Student: Which surface of the target does this antibody cover?

Tutor: The target is the DNA mismatch repair protein MutS from Eubacteriales, possibly just one domain. The antibody Fv covers a strand, the loop leading out of it and neighboring patches. These binding calls come from predicted structures, and nothing here is measured.

Student: These are the starting sequences.

Target: MLQNPRKTTVEINLHGLTTADAKRKLEQFLSRLPASVTEVIVIHGYHGGQALGNMVRQRLKHPRIRAKILCLNPGETRLLLSPPARPHSK

Antibody: VH: QVQLLESGAELARPGASVKLSCKASGYSSTDYEMQWVRQRPGQGLEWIGAIIPLSGSARYSQKFKGKATLTADTSSSTASMQLSSLASEDSAVYYCARLDITSDYWGQGTSVTVSS VL: DIQMTQSPSSLSASLGGKVTITCKANQDINGYLAWYQHKPGKGPRLLIYYTSNLKSGISSRFSGSGSGRDYSFSISNLEPEDAATYYCLQIYSPSSTFGGGTKLEIK

Backbone model:
């Protein structure tokens, strides 16, 4: 097998957005991602304010999110995604 | 209390492979990355790579691509590093570590000795 | 990988004194830099994260500063326990990089 089709990483940059706009943008982005995407790197910054990072880690909810990974780089959060066919499986 | 317990010392011949393990306790391994760092005798610290145990996604410094392979088993809370094609310059102490924004937890280190 | 040049490689200083160590990156790292202490026979220990923030429980005798490519770390009022090797770590890129280290001796 040359590649695992379930392991695709994409990025989204939230710098410069208000918390409300960033949350809406991120939710829309997650809803439109192909099933093949399994990981999102959310770039939200650190020094200029922690409101975006806090929103992503503590307040953001979405059916595709399987886990939120705390990274060494404090300006990012990694979201691991479930496939769309099972975002809320019991 | 977070603890990282590494496997015991390894003695290997040139050309062999070894697999080092790091068992985590005191936290949910699904929320964090695991890093690996080494120190050769008389040398500085070298960052090897990191793995997200939940997904198996790993990244490596350029120097260690092809040398190190990181894996993880979330059911046993164990991260592993395989070192291949061992040479004398691979003799070192290898640490696993959970490093995040404001905190660090380190294993006790595993000594690997490569000798003919 | 981002290269980190740490200076000096070693230094010796007197009790009660102050030392300063520098790290220079080969590109902007936007403050994403940490400082670690490493003593023989022990694991490394985080002192400073994101350029200048003291980790909880770390003495305020340790400090950090810098921006862009150029970063500094200082220890004031040196104590015997400060004898160690100190490392910067860039945490900007997916592959982190340690500086070459600075061995501090207290005389």
């Amino acid at each position: 097998m040359l590649q695992n089709p379930r392991k695709t990483t994409v990025e989204i940059n939230l710098h410069g957005l208000t918390t409300a706009d960033a949350k809406r943008k991120l939710e829309q982005f997650l809803s439109r991602l192909p099933a093949s995407v399994t990981e999102v790197i959310v770039i939200h910054g650190y020094h200029g304010g922690q409101a975006l990072g806090n929103m992503v880690r503590q307040r953001l909810k979405h059916p595709r999110i399987r886990a939120k990974i705390l990274c060494l780089n404090p300006g990012e959060t990694r979201l691991l995604l479930s496939p769309p066919a099972r975002p809320h499986s019991k | 209390q977070v603890q990282l317990l590494e496997s015991g010392a390894e003695l290997a011949r040139p050309g062999a492979s070894v697999k080092l393990s790091c068992k985590a306790s005191g936290y949910s391994s699904t929320d964090y990355e695991m890093q690996w760092v080494r120190q050769r005798p008389g040398q500085g610290l070298e960052w090897i790579g990191a793995i997200i145990p939940l997904s198996g996604s790993a990244r490596y410094s350029q120097k260690f691509k092809g040398k190190a392979t990181l894996t993880a088993d979330t059911s046993s809370s164990t991260a592993s590093m395989q070192l291949s094609s061992l040479a004398s310059e691979d003799s070192a102490v290898y640490y696993c570590a959970r490093l995040d924004i404001t905190s660090d937890y380190w294993g006790q280190g595993t000594s690997v000795t490569v000798s003919s | 990988d981002i290269q980190m040049t740490q200076s000096p490689s070693s230094l010796s200083a007197s009790l009660g004194g102050k030392v300063t160590i520098t790290c220079k990156a080969n590109q902007d790292i936007n403050g994403y830099l940490a400082w670690y202490q490493h003593k023989p026979g022990k694991g490394p220990r985080l002192l400073i994260y994101y350029t200048s923030n003291l980790k909880s429980g770390i003495s305020s005798r340790f400090s950090g500063s810098g921006s862009g490519r150029d970063y500094s770390f200082s220890i004031s009022n040196l104590e015997p326990e400060d004898a160690a090797t100190y490392y910067c770590l860039q945490i900007y890129s997916p592959s982190s990089t340690f500086g070459g280290g600075t061995k501090l001796e207290i005389k």

How do they meet?

Tutor: I number sequentially along each chain, without an antibody numbering scheme. Binder residues carry HC or LC, for heavy or light chain, and unlabelled residues belong to the target. The HC covers Arg66, Ile69, Leu70 and Leu80, the LC covers Leu72 through Gly75, and both reach the loop holding Tyr46 and His47.

Student: What comes of glutamate in place of HC Gln35 and valine in place of HC Asp100?

Tutor: The pair is favored by the calculation and becomes the current lead. HC Asp100 only grazes Leu70, Cys71 and Leu72, whereas valine packs against Leu70, plausibly suiting that greasy patch better than a charge. HC Glu35 just reaches Leu72, and HC Glu33 gains hydrogen bonds to the backbone of Leu70 and Leu72. Neither replacement can be credited alone.

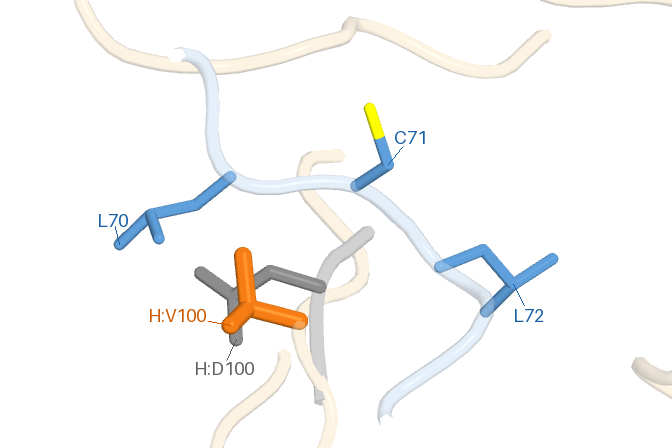
Valine in place of HC Asp100 near Leu70, Cys71 and Leu72, with the old side chain gray, the new one orange and target residues blue. Only one of the repeated predictions is pictured each time, with dashes for its possible hydrogen bonds; the description keeps to bonds found in a majority of the models.

Student: And tryptophan in place of HC Arg59, with methionine in place of LC Tyr92?

Tutor: The calculation rates it about level, so the current lead stays. Tryptophan trades a like-charge encounter with Arg78 for packing, to no net benefit. Methionine keeps the hydrogen bond to Asn73, which uses the binder's backbone and needs no particular side chain.

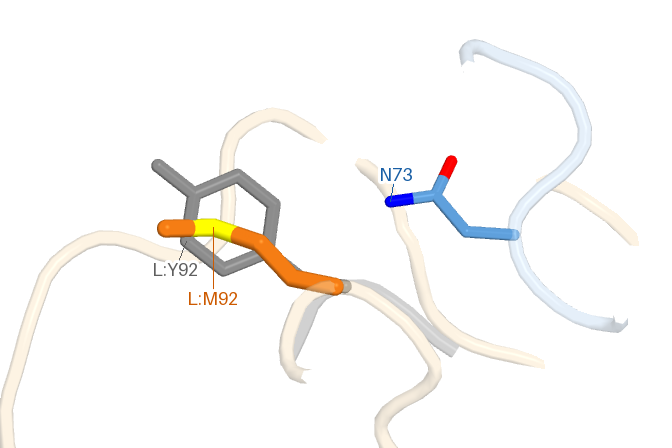
Methionine in place of LC Tyr92, beside Asn73.

Student: What about aspartate in place of HC Leu99 and glycine in place of HC Ile101?

Tutor: That is strongly disfavored by the calculation, with no reliable pose. In the current lead, HC Leu99 packs against Leu72, and HC Ile101 against Tyr46 and Pro74. Adding a charge and deleting a side chain probably strips away that nonpolar cover.

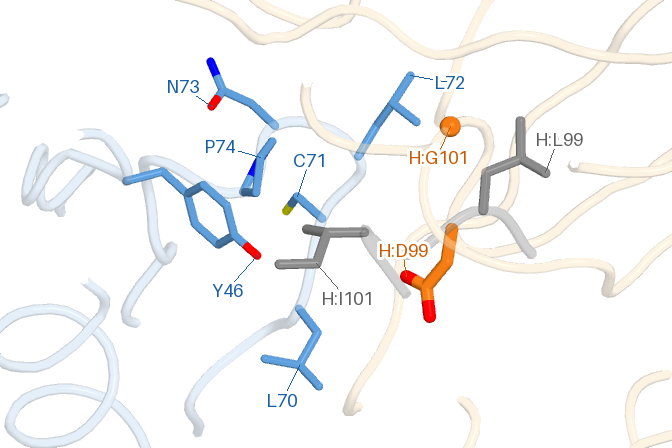
Aspartate in place of HC Leu99 and glycine in place of HC Ile101, overlaid on the earlier pose near Tyr46, Leu72 and Pro74.

Student: How does aspartate in place of HC Glu33 fare with serine in place of HC Arg59?

Tutor: A much weaker binder is expected, and its placement is uncertain. HC Glu33 lies against Cys71 and bonds to the backbone on either side. Shorter aspartate may not reach Leu72, though the serine near Arg78 could also be responsible.

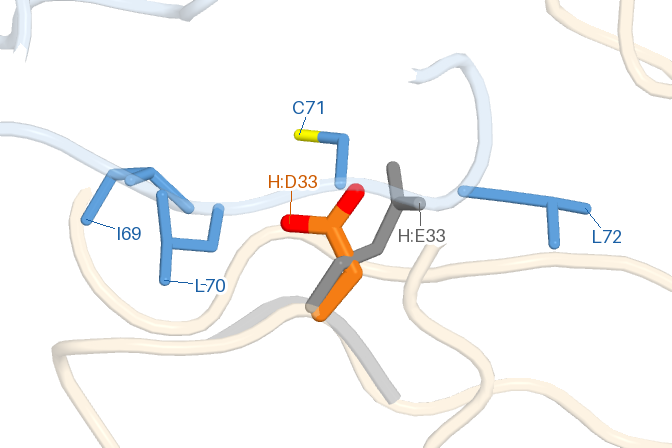
Aspartate in place of HC Glu33, overlaid on the earlier pose near Leu70, Cys71 and Leu72.

Student: Suppose we have threonine in place of HC Ala58 and serine in place of LC Ile91?

Tutor: This is expected to be a stronger binder and becomes the current lead. HC position 58 has no steady contact either way. Serine gives up Pro74 but keeps the Leu72 packing and backbone bond to Asn73. HC Glu35 now packs against Leu72, and HC Ser57 bonds to Glu39, so perhaps the smaller side chain lets the antibody settle better.

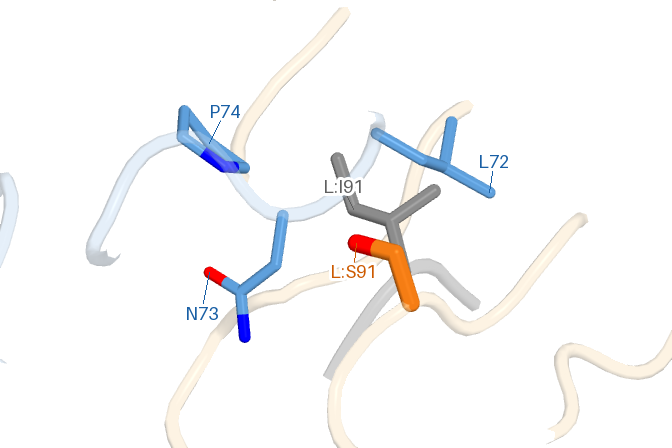
Serine in place of LC Ile91, near Leu72, Asn73 and Pro74.

Student: What happens with histidine in place of HC Tyr32 and glutamine in place of LC Tyr32?

Tutor: The calculation heavily disfavors it. Histidine still touches Leu70, but glutamine exchanges the ring's packing across Asn73, Pro74 and Gly75 for a hydrogen bond to Asn73. That may be a poor trade, although the histidine could share the blame.

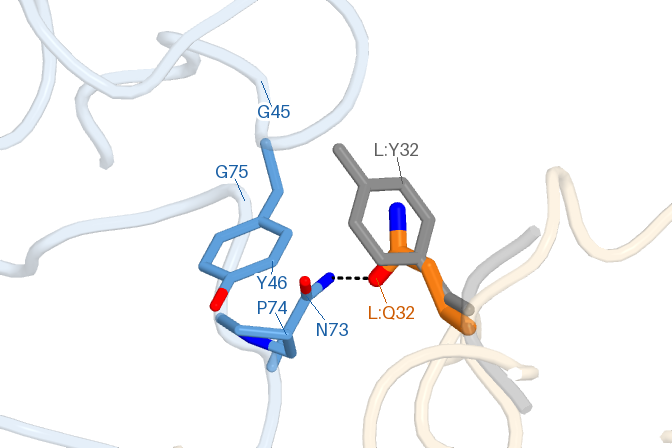
Glutamine in place of LC Tyr32, near Asn73, Pro74 and Gly75.

Student: And leucine in place of HC Asp31, with isoleucine in place of LC Tyr50?

Tutor: It is expected to bind more weakly than the current lead. Leucine preserves the backbone pairing with Leu70. Isoleucine keeps Tyr46 but swaps His47 for Pro74, suggesting that a ring suits Tyr46 and His47 better, even though LC Asn30 gains a bond to His47.

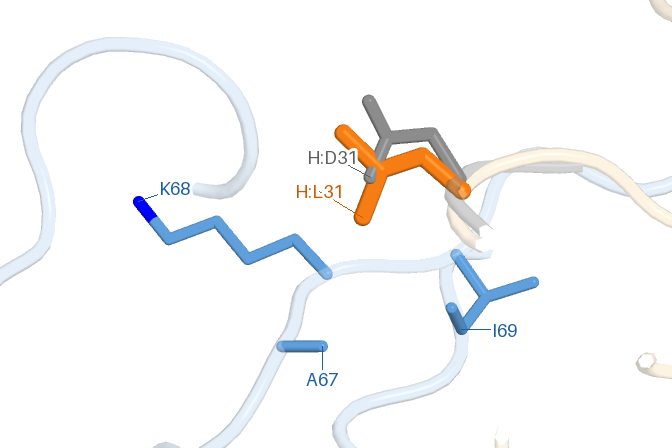
Leucine in place of HC Asp31, near Ala67, Lys68 and Ile69.

Student: What of threonine in place of HC Tyr32, isoleucine in place of HC Leu54 and serine in place of HC Arg59?

Tutor: This round is sharply disfavored, and no dependable complex emerges. The original residues meet Leu70, Arg66 with Leu80, and Arg78, respectively. The cause cannot be isolated, but both designs with HC Ser59 lose their pose, so removing that like charge is no sure remedy.

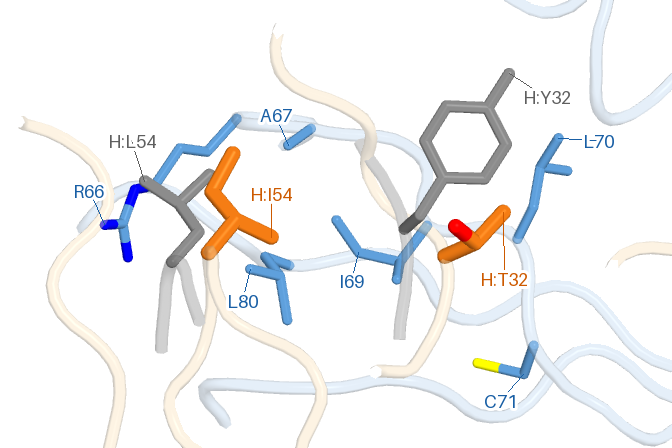
Threonine in place of HC Tyr32 and isoleucine in place of HC Leu54, overlaid on the earlier pose near Arg66, Leu70 and Leu80.

Student: How about alanine in place of LC Thr51, glycine in place of LC Tyr92 and alanine in place of LC Ser96?

Tutor: The calculation favors the trio, which becomes the current lead. Before and after, LC position 51 stays clear of the target, while LC positions 92 and 96 only brush Asn73 and Leu72, respectively. LC Ser91 gains packing against Asn73, perhaps because its neighbor shrinks, but the contacts explain little.

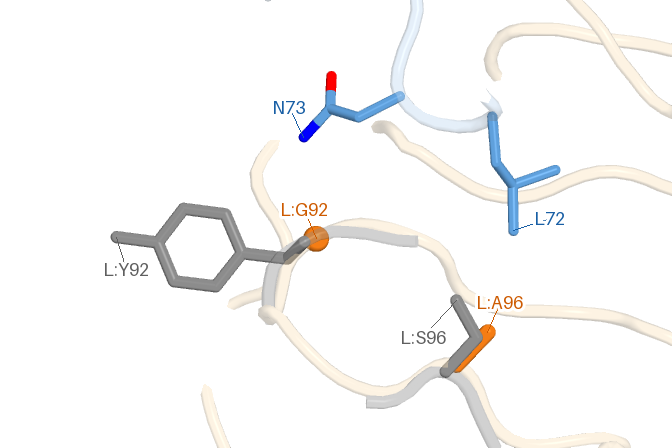
Glycine in place of LC Tyr92 and alanine in place of LC Ser96, near Leu72 and Asn73.

Student: What follows from valine in place of HC Ile101, aspartate in place of LC Tyr50 and glycine in place of LC Ala96?

Tutor: The expectation is a weaker binder. HC Ile101 rests on Leu70 in the current lead, whereas valine meets Tyr46 and Pro74. Aspartate still touches Tyr46 and bonds to His47, and glycine still brushes Leu72. However, HC Glu35 and LC Leu89 lose Leu72, and HC Ile52 loses Arg78, suggesting a looser fit.

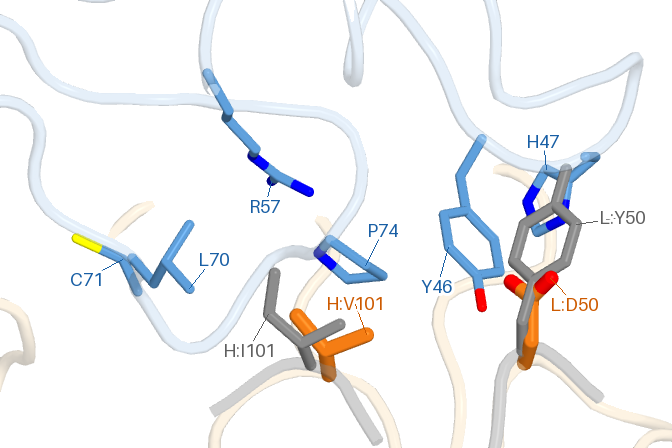
Valine in place of HC Ile101 and aspartate in place of LC Tyr50, near Tyr46, His47, Leu70 and Pro74.

Student: And leucine in place of HC Asp31, valine in place of HC Tyr32 and tyrosine in place of HC Ser57?

Tutor: Predicted binding is far weaker. The Leu70 contacts persist, and the new tyrosine reaches Pro5, Lys7, Thr38, Glu39 and Leu80. Yet the serine's bond to Glu39 disappears, as does HC Ile52's packing against Arg78. Touching more of the target need not mean fitting it better.

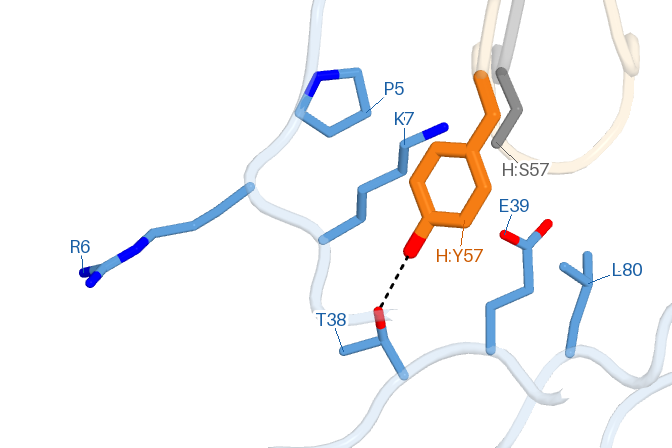
Tyrosine in place of HC Ser57, near Pro5, Lys7, Thr38, Glu39 and Leu80.

Student: What about leucine in place of HC Tyr32 and methionine in place of HC Ser55?

Tutor: The calculation strongly disfavors them. Leucine keeps contact with Leu70, and methionine extends beyond Leu80 to Glu39 and Ile69. Meanwhile HC Ile52 loses Arg78, HC Leu54 loses its Arg66 packing and HC Ser57 its Glu39 bond. The extra bulk may displace this binder loop.

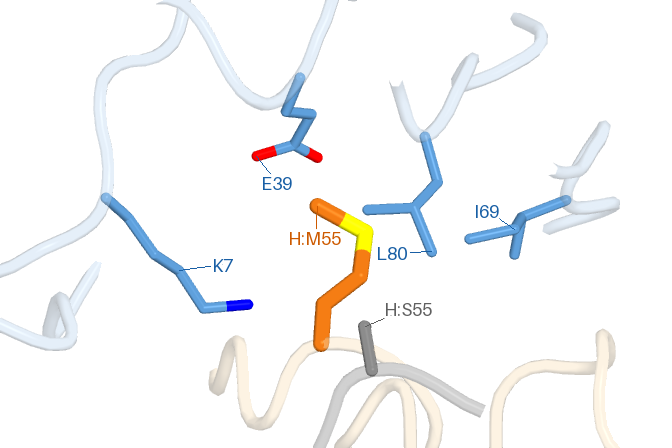
Methionine in place of HC Ser55, near Glu39, Ile69 and Leu80.

Student: How do phenylalanine in place of HC Glu33 and glutamate in place of LC Tyr50 do?

Tutor: They are expected to give a much weaker binder, with no trustworthy pose. Phenylalanine's side chain cannot bond to the Leu72 backbone, and glutamate removes the ring that lies against Tyr46 and His47. Either loss could matter.

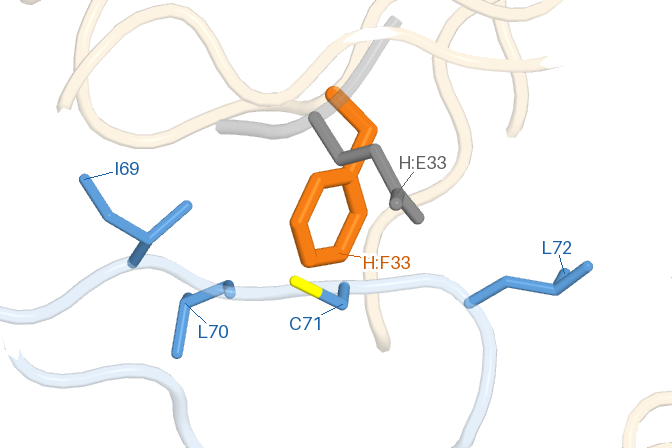
Phenylalanine in place of HC Glu33, overlaid on the earlier pose near Leu70, Cys71 and Leu72.

Student: And phenylalanine in place of HC Tyr32, with aspartate in place of HC Glu33?

Tutor: This is disfavored, though it keeps a pose. Phenylalanine still packs against Leu70. Aspartate retains the Leu70 backbone pairing and Cys71 contact but misses the Leu72 bond, consistent with glutamate's extra length mattering. HC Ile52 also loses Arg78.

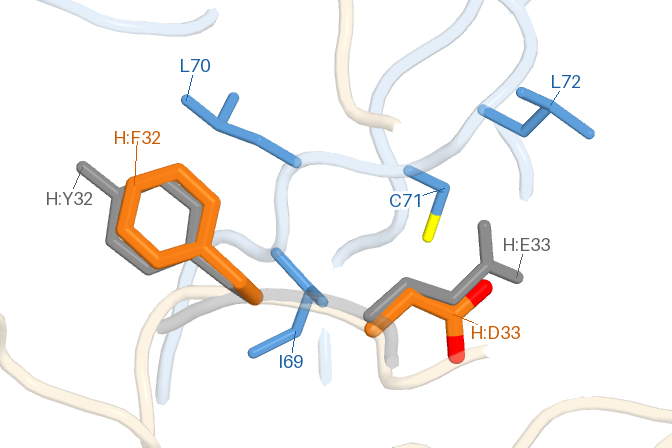
Phenylalanine in place of HC Tyr32 and aspartate in place of HC Glu33, near Leu70, Cys71 and Leu72.

Student: What comes of tryptophan in place of HC Leu54 and leucine in place of LC Ser91?

Tutor: A far weaker binder is expected, and the prediction cannot place it confidently. HC Leu54 fits against Arg66 and Leu80, and LC Ser91 against Leu72 and Asn73. Both replacements add bulk, so crowding is plausible at either site.

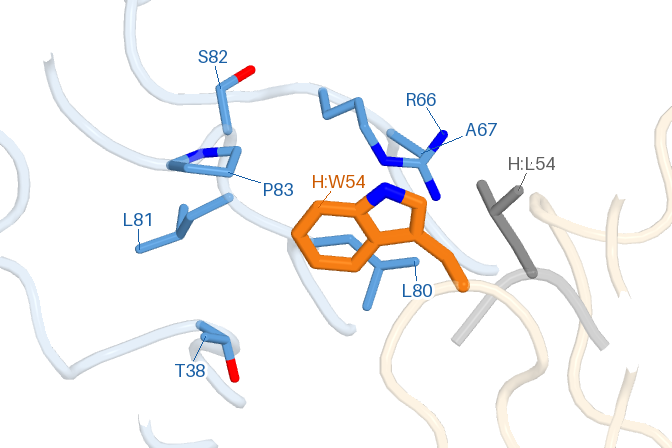
Tryptophan in place of HC Leu54, overlaid on the earlier pose near Arg66, Ala67 and Leu80.

Student: And leucine in place of HC Ser55, with phenylalanine in place of LC Tyr32?

Tutor: The pair is heavily disfavored by the calculation. Phenylalanine keeps the packing from Asn73 to Gly75, while leucine adds Glu39 to the Leu80 contact. HC Ser57 loses its Glu39 bond, as with methionine, and LC Tyr50 loses its bond to the His47 backbone. Bulk at HC position 55 is again suspect, though the missing hydroxyl on LC position 32 may contribute.

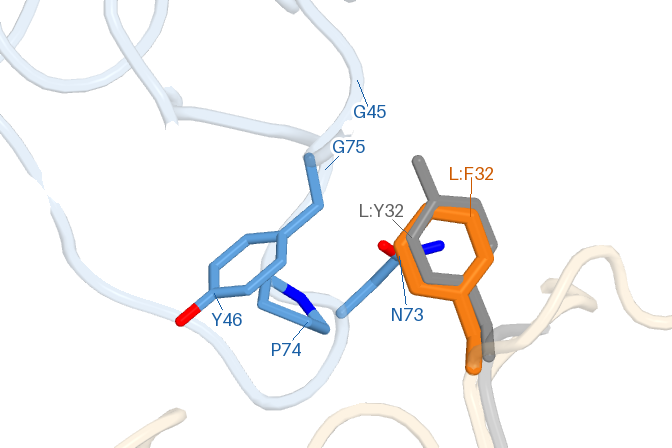
Phenylalanine in place of LC Tyr32, near Asn73, Pro74 and Gly75.

Student: What about threonine in place of HC Ile101, aspartate in place of HC Thr102 and lysine in place of LC Pro94?

Tutor: Expected binding is essentially unchanged, and the current lead stays. Threonine meets Tyr46 and Pro74 instead of Leu70, aspartate gives up a glancing touch on Tyr46, and LC position 94 remains away from the target. HC position 101 therefore appears to tolerate some polarity.

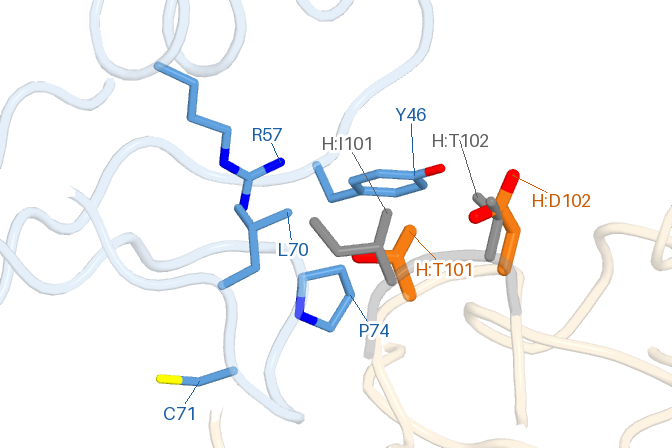
Threonine in place of HC Ile101 and aspartate in place of HC Thr102, near Tyr46, Leu70 and Pro74.

Student: Which design comes out best overall?

Tutor: The one carrying HC Glu35, HC Thr58, HC Val100, LC Ala51, LC Ser91, LC Gly92 and LC Ala96. It has a confidently predicted interface and is expected to be a much stronger binder than the start.

Its sequence: VH: QVQLLESGAELARPGASVKLSCKASGYSSTDYEMEWVRQRPGQGLEWIGAIIPLSGSTRYSQKFKGKATLTADTSSSTASMQLSSLASEDSAVYYCARLVITSDYWGQGTSVTVSS VL: DIQMTQSPSSLSASLGGKVTITCKANQDINGYLAWYQHKPGKGPRLLIYYASNLKSGISSRFSGSGSGRDYSFSISNLEPEDAATYYCLQSGSPSATFGGGTKLEIK

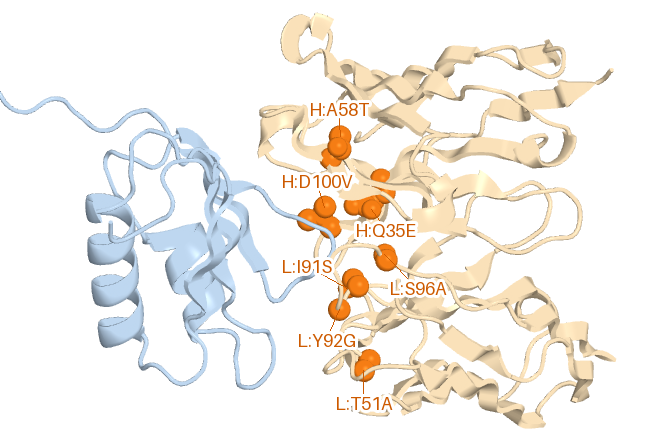
The final complex, with the target pale blue, the binder pale orange and side chains that differ from the start as orange spheres.

Student: So what does this target want from a binder?

Tutor: The predictions favor a close fit along Leu70 to Pro74. That means backbone hydrogen bonds from HC Asp31 and HC Glu33, glutamate's reach to the Leu72 backbone, and nonpolar packing from HC Val100 on Leu70 and LC Leu89 on Leu72. They favor tyrosines at HC position 32 for Leu70, LC position 32 for Asn73 to Gly75, and LC position 50 for Tyr46 and His47. Leucine suits HC position 54 against Arg66 and Leu80, while small serines suit HC positions 55 and 57, near Leu80 and Glu39, and LC position 91, beside Asn73.

They argue against enlarging those serines, replacing those tyrosines, shortening HC Glu33 or stripping the nonpolar side chains from HC positions 99 and 101 together. Since every round combines replacements, each single-position preference remains an inference.